Biochemist: The target is the head tail connector protein from viral metagenome.
Target sequence: MQEIEDKIFDMIANDAVIQGYTGWAVADERVYHDWPPEDVELSAAKPAYITMRFLAPGPIVEAQHVQPIQFPDETVELNVWANSALLRSQVAERLMDIFWSRADATDKWTEIWTANFRIMKIVQEMAEDLEELHPGTNQIICWRKMMRLGLGPIYKDR
Starting binder, an 83-residue minibinder: SQKELLKEADELLEKLSEVLIRINERDGDVIPEDITDFLETMEEIAEVAKKLEPELRKKVLKAAMARLIVAMIQYAESQARKQ

Folding the sequences together gives this model.
Amino acid sequence: MQEIEDKIFDMIANDAVIQGYTGWAVADERVYHDWPPEDVELSAAKPAYITMRFLAPGPIVEAQHVQPIQFPDETVELNVWANSALLRSQVAERLMDIFWSRADATDKWTEIWTANFRIMKIVQEMAEDLEELHPGTNQIICWRKMMRLGLGPIYKDR
Amino acid sequence: SQKELLKEADELLEKLSEVLIRINERDGDVIPEDITDFLETMEEIAEVAKKLEPELRKKVLKAAMARLIVAMIQYAESQARKQ
């Protein structure tokens, strides 16, 4: 759902630490829907970026909830692209902190609210480190991490 | 113009990011030159920001503060490794 996607995107894109790690600028926010710009830069000045893609929704949860109405779980795929392995890890850890700090282990989950929906929990379902090699030299040109986050249960409130 | 000022601000923000990368390449070890370069660039950003419209000024200063926060995190992590 677009409202959910917009909320998750804004939580990442407006995070000051993510902005610092990626080299955020007014003209280049470094967090992109689906795919980066064709000529996206990885440089000392702009050393990381993030892409976000929502995957197909899970099965509809029928008849579990008369009130509030429960909606299908969502899955978001995040990709971190960085110019070093250390920075890749720093960005990935911050992404988890954005969501885990809302539900710390000793306290209570902090619900994520949109105008019409309530996301009860976000969990990392998988993560994979990948390296992209220059085809001519086999030197690593990009350190990538793919992360899949599960969002649910999701409820609509009046 | 506001467009030219914003371009100048973005170039200065890129200079801040370059300092952060140098620190990261040294495993978070901060040297005096890094501090000097960072602070001088922050002063230049502040001067440009004074000339920007309020909404653009807030965004530029937020971006500069974001880089400062990362610098502090890198420094703190470096100190923890030395214990």

Structural biologist: The structures and the better-or-worse calls here all come from a structure prediction model's view of the interface, and nothing has been measured in a lab.

Biochemist: Take N24H/E77L first. Asn24 is on the binder's helix 1 and Glu77 on its helix 3. Would this variant bind the target better or worse than the starting design?

Structural biologist: Worse, by prediction, so the starting design remains the working design. In it, binder Asn24 packs against target Leu86, while binder Glu77 only grazes target Gln90. With both substitutions in place, the model no longer settles on a reliable placement, so there are no new contacts to read. Histidine is bulkier than asparagine and may fit less well beside Leu86, but the two changes come together and neither can be blamed alone.

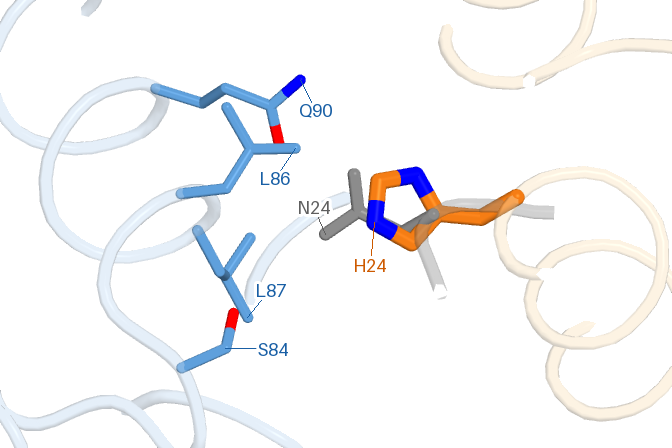
Close-up of N24H, with the old side chain in gray, the new one in orange and target residues Ser84, Leu86, Leu87 and Gln90 in blue. Dashes in these pictures mark polar contacts in a single prediction; the text follows the consensus of the predictions, so the two can differ.

Biochemist: Next is D10V, near the start of the binder's helix 1. What does it do to affinity for the target?

Structural biologist: It is predicted to lower it, and by a lot, so Asp10 stays. The Asp10 side chain hydrogen-bonds to the backbone of target Val26. Valine's side chain is purely hydrocarbon and cannot make that bond, which may be part of the problem. The model finds no dependable pose for the variant, so what replaces the bond is unknown.

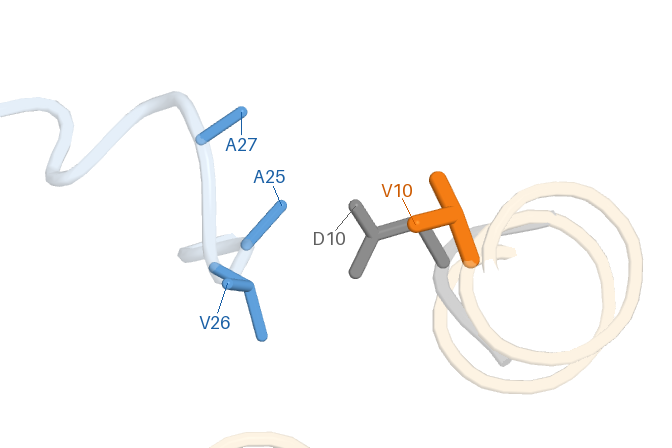
Close-up of D10V beside target residues Ala25, Val26 and Ala27.

Biochemist: Same position, different substitution: D10E. What happens to the interaction?

Structural biologist: It tightens greatly in the model, and Glu10 is carried into the working design. Glutamate keeps the negative charge and is one carbon longer. The contacts don't explain the gain, though: the hydrogen bond to Val26's backbone is no longer seen, and Glu10 makes only light contact with target Val26 and Ala27.

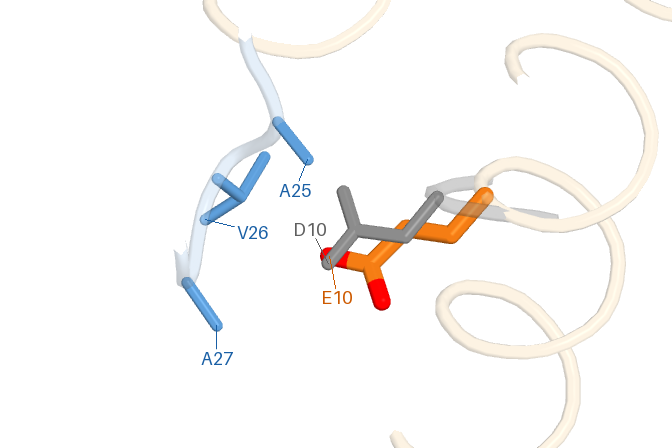
Close-up of D10E beside target residues Ala25, Val26 and Ala27.

Biochemist: Now L6V/E10Q, two substitutions on the binder's helix 1. Better or worse than the working design?

Structural biologist: Far worse, according to the prediction, and the working design keeps Leu6 and Glu10. Both touch the target only lightly beforehand, Leu6 at Val26 and Glu10 at Val26 and Ala27. The variant has no trustworthy pose. Valine is shorter than leucine, and glutamine gives up glutamate's charge; either loss could matter, and this pair can't separate them.

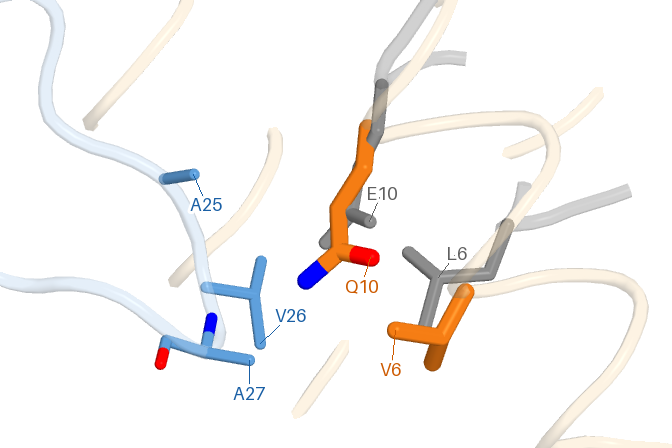
Close-up of E10Q and L6V, with target residues Ala25, Val26 and Ala27.

Biochemist: L6R/N24D also changes two places on helix 1. Tell me its effect on affinity.

Structural biologist: A large predicted drop, so the working design is unchanged. Before the change, binder Leu6 brushes target Val26, while binder Asn24 packs on target Leu86 and hydrogen-bonds to target Gln90. Afterwards the model can't place the binder with confidence. Arginine puts a positive charge where a greasy side chain met a valine, and aspartate puts a negative charge in place of a neutral amide. Both are plausible costs, but they are tested only together.

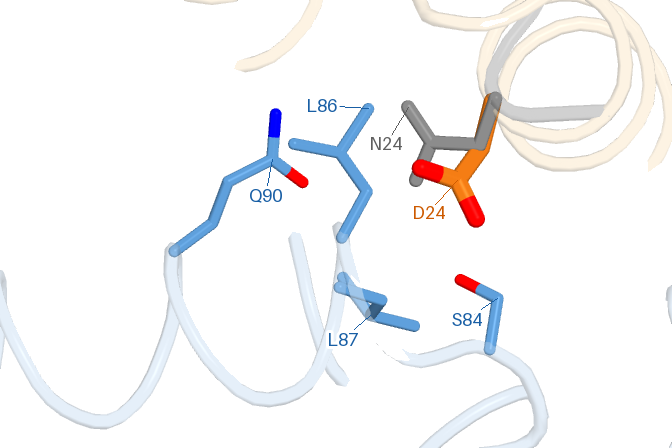
Close-up of N24D, with the variant laid onto the earlier design's pose and target residues Ser84, Leu86, Leu87 and Gln90 drawn.

Biochemist: V19I/A71G changes Val19 on helix 1 and Ala71 on helix 3. What does it do to the interaction?

Structural biologist: The model has it tightening strongly, and both substitutions join the working design. Neither position touches the target steadily, before or after, so any influence is presumably indirect, through the binder's own packing or shape. Elsewhere, binder Glu10 now hydrogen-bonds to the backbone of target Val26, while binder Ser17 loses its bond to the backbone of target Ala45. That trade doesn't explain so large a gain, and the pair can't be split.

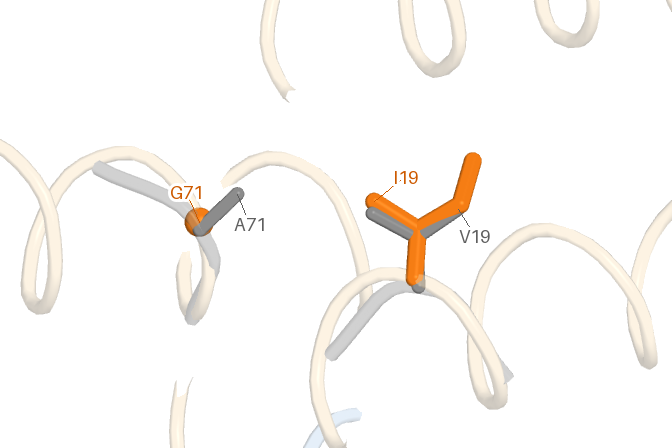
Close-up of V19I and A71G, where no target residue is close enough to be drawn.

Biochemist: On to V70Y, on the binder's helix 3. Better or worse?

Structural biologist: Much worse, the model predicts, so Val70 is kept. Val70 packs on target Gly20 and Tyr21. Tyrosine is far larger, with an aromatic ring and a hydroxyl, and there may be no room for it against that surface. With no reliable pose for the variant, a clash remains an inference.

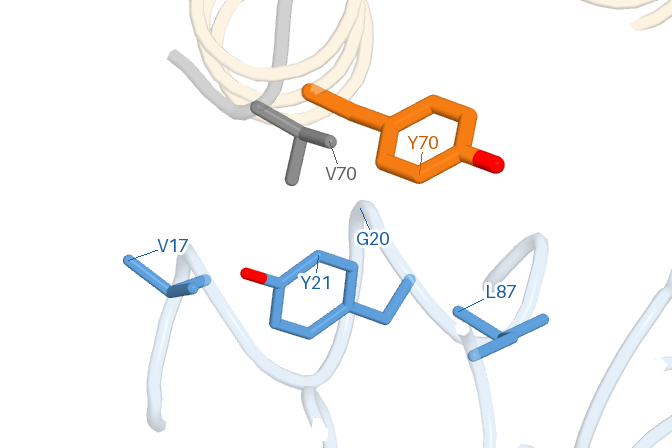
Close-up of V70Y beside target residues Val17, Gly20, Tyr21 and Leu87.

Biochemist: S17V/Q74N pairs a helix 1 position with one on helix 3. How does affinity respond?

Structural biologist: It is expected to fall sharply, and the working design stands. Binder Ser17 packs on target Ala45, and binder Gln74 lightly touches target Gln90. Once both are changed, the predicted placement is no longer dependable. Valine swaps a small polar side chain for a bulkier greasy one, and asparagine is shorter than glutamine, so its reach to Gln90 may suffer. Which of the two matters more is open.

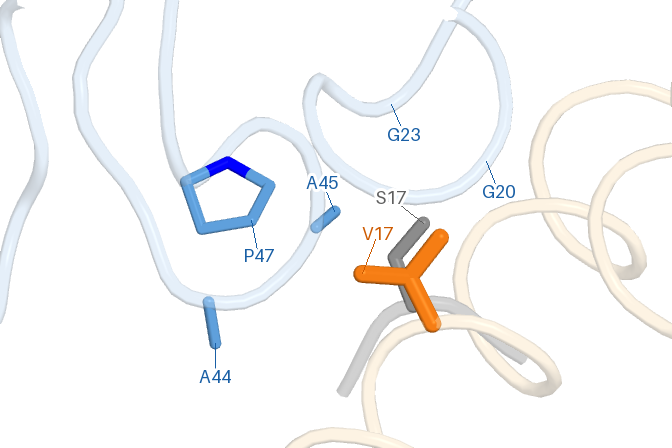
Close-up of S17V, with target residues Gly20, Gly23, Ala44, Ala45 and Pro47.

Biochemist: I21T/Q74M again spans helices 1 and 3. What becomes of the interaction?

Structural biologist: It tightens in the prediction, a plain gain, and Thr21 and Met74 both enter the working design. Ile21 packs on target Ala44 and Pro47. Thr21 gives up Pro47 but still packs on Ala44, and its side chain adds a hydrogen bond to Ala44's backbone. Met74 still touches Gln90 lightly and now Tyr21 as well. The new hydrogen bond is a reasonable source of the gain, though the methionine may contribute too.

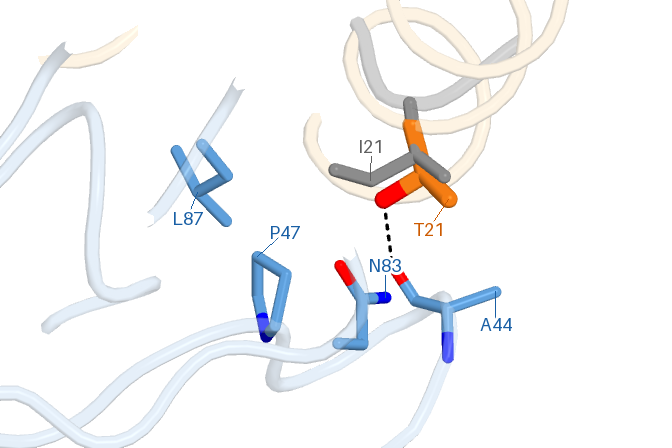
Close-up of I21T beside target residues Ala44, Pro47, Asn83 and Leu87.

Biochemist: Back to position 70 on helix 3, this time with V70A. Better or worse than the working design?

Structural biologist: Neither; the two are predicted to bind about equally, and the working design keeps valine. Val70 packs on target Val17, Gly20 and Tyr21. Alanine, being smaller, loses Val17 but holds the other two. Elsewhere, binder Thr21 picks up a hydrogen bond to target Asn83, while binder Glu77 comes near target Glu93, a like charge. These small pluses and minuses may roughly cancel.

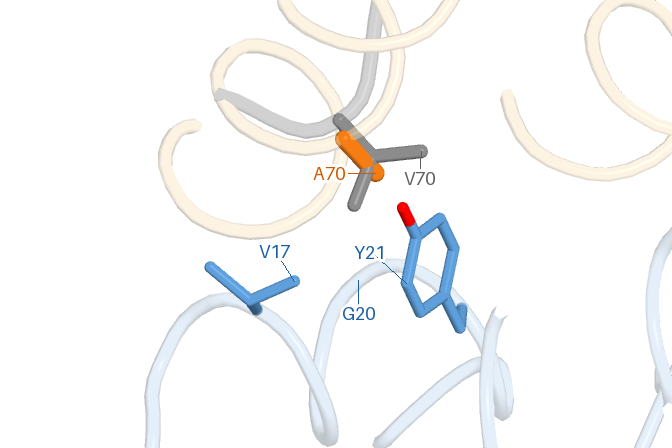
Close-up of V70A, with target residues Val17, Gly20 and Tyr21.

Biochemist: S17I returns to position 17 on helix 1, now as a single substitution. What does it do to affinity?

Structural biologist: It lowers it, in the model's estimate, so Ser17 remains. Serine packs on target Ala45 alone, whereas Ile17 packs on Gly23, Ala45 and Pro47. More contact comes with a worse prediction. Perhaps the larger side chain crowds a close approach that serine allows, but the contact list by itself doesn't show it.

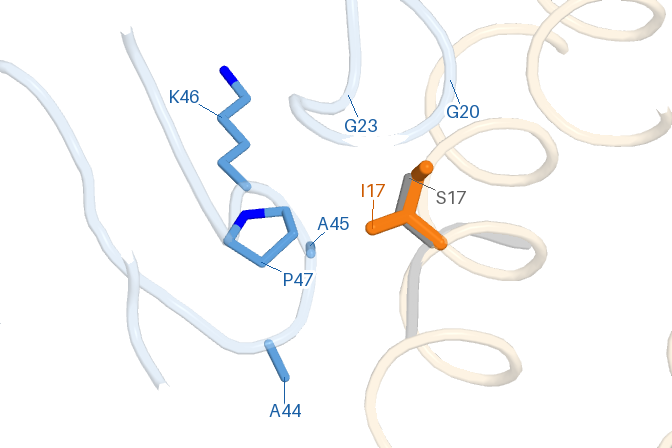
Close-up of S17I beside target residues Gly20, Gly23, Ala44, Ala45, Lys46 and Pro47.

Biochemist: E10G strips the side chain from position 10 on helix 1. What is the effect on the interaction?

Structural biologist: Nothing notable; the modelled interaction holds, and Glu10 stays in the working design. Glu10 only skims target Ala25, Val26 and Ala27, and Gly10 has no steady contact at all. Losing so light a touch seems to cost little in this version of the binder.

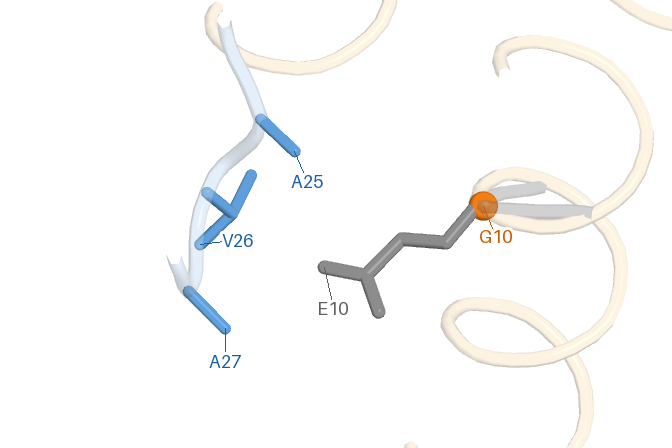
Close-up of E10G, with target residues Ala25, Val26 and Ala27.

Biochemist: K62R/A63V alters two neighbours on helix 3. Better or worse?

Structural biologist: Worse, on the prediction, and Lys62 and Ala63 are retained. Lys62 lightly touches target Gln19, while Arg62 packs on target Trp24. Position 63 packs on Trp24 both before and after. Binder Ser17 even regains its hydrogen bond to the backbone of target Ala45. The contacts therefore look no poorer and don't explain the loss; extra bulk near Trp24 is one possibility, and the two substitutions can't be told apart.

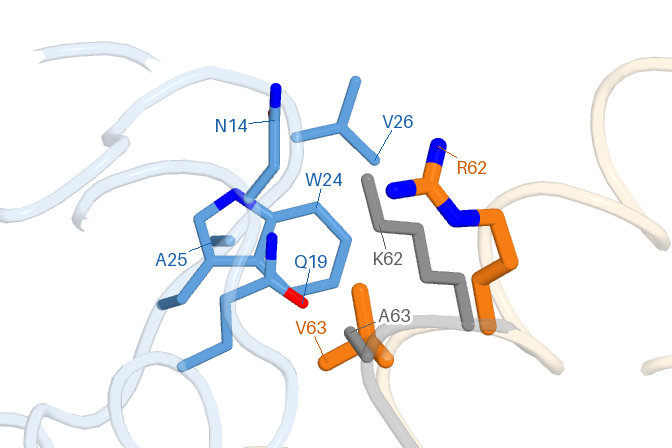
Close-up of A63V and K62R, with target residues Asn14, Gln19, Trp24, Ala25 and Val26.

Biochemist: A63I/I73Y puts larger side chains at two helix 3 positions. How does affinity change?

Structural biologist: The model lowers it a great deal, so the working design is kept. Ala63 packs on target Trp24; Ile63 reaches Ala25 and Val26 too. Tyr73 still packs on target Val17, as Ile73 does, and the bond from Ser17 to Ala45's backbone appears again. Added contact doesn't help here. The greater bulk may push the surfaces out of their best fit, though the pair doesn't say at which position.

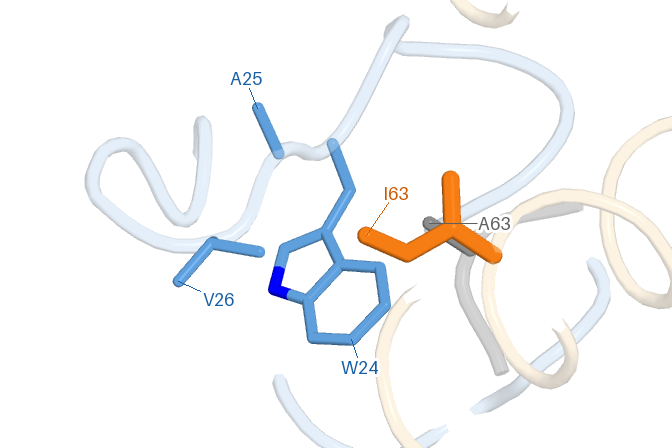
Close-up of A63I beside target residues Trp24, Ala25 and Val26.

Biochemist: E10L/E18T replaces two glutamates on helix 1. What happens to the interaction?

Structural biologist: It holds about level in the prediction, and the working design is not replaced. Leu10 packs on target Val26, where Glu10 makes only light contact with Ala25, Val26 and Ala27. Thr18, shorter than glutamate, merely touches Ala44 and Ala45, where Glu18 packs on them. Binder Lys62 also comes to pack on target Trp24. A gain at one end may offset a loss at the other.

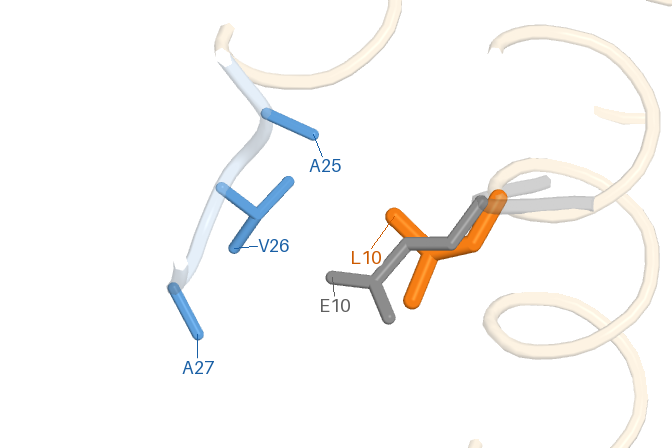
Close-up of E10L, with target residues Ala25, Val26 and Ala27.

Biochemist: So which design comes out best overall?

Structural biologist: The one carrying D10E, V19I, I21T, A71G and Q74M, predicted to be far better than the start.
Final binder: SQKELLKEAEELLEKLSEILTRINERDGDVIPEDITDFLETMEEIAEVAKKLEPELRKKVLKAAMARLIVGMIMYAESQARKQ

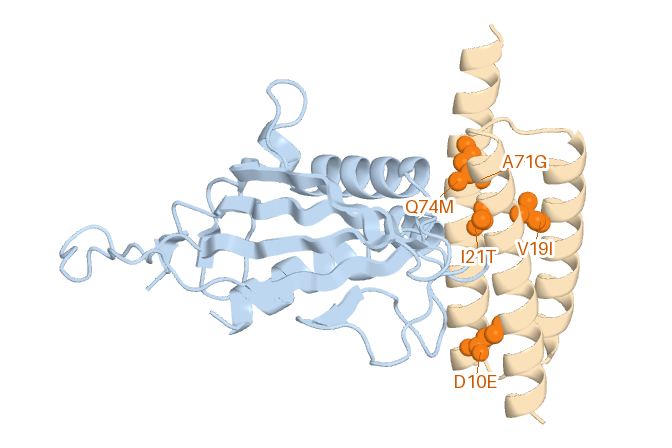
The whole final complex, with the target in pale blue, the binder in pale orange and the side chains that differ from the start as orange spheres.

Biochemist: What does this target want from a binder?

Structural biologist: The predictions favor two helices with small or medium side chains at the closest points. On helix 3, Ala63 sits against target Trp24, Ala66 against Ala16 and Gln19, and Val70 and Ile73 against Val17, with Val70 also meeting Gly20 and Tyr21. Position 70 accepts alanine but not tyrosine. Larger residues at 63 fare worse, though always alongside another change. Arg67 hydrogen-bonds to the backbone of Gly23 and Trp24; it is never varied, so keeping it is simply the cautious choice.

Biochemist: And helix 1?

Structural biologist: Keep serine at 17: isoleucine alone does worse, and valine does far worse in a pair. Threonine at 21 suits the exposed backbone of Ala44, with the doubt that it arrives with Met74. Asparagine at 24 packs on Leu86 and bonds to Gln90; histidine and aspartate both appear only in losing pairs. Position 10 depends on context. Glutamate beats aspartate, and valine fails in the starting design, yet glycine is tolerated later, as is leucine when paired with E18T. Above all, avoid adding bulk just to gain contacts, because at positions 17 and 63 more contact comes with weaker predicted binding.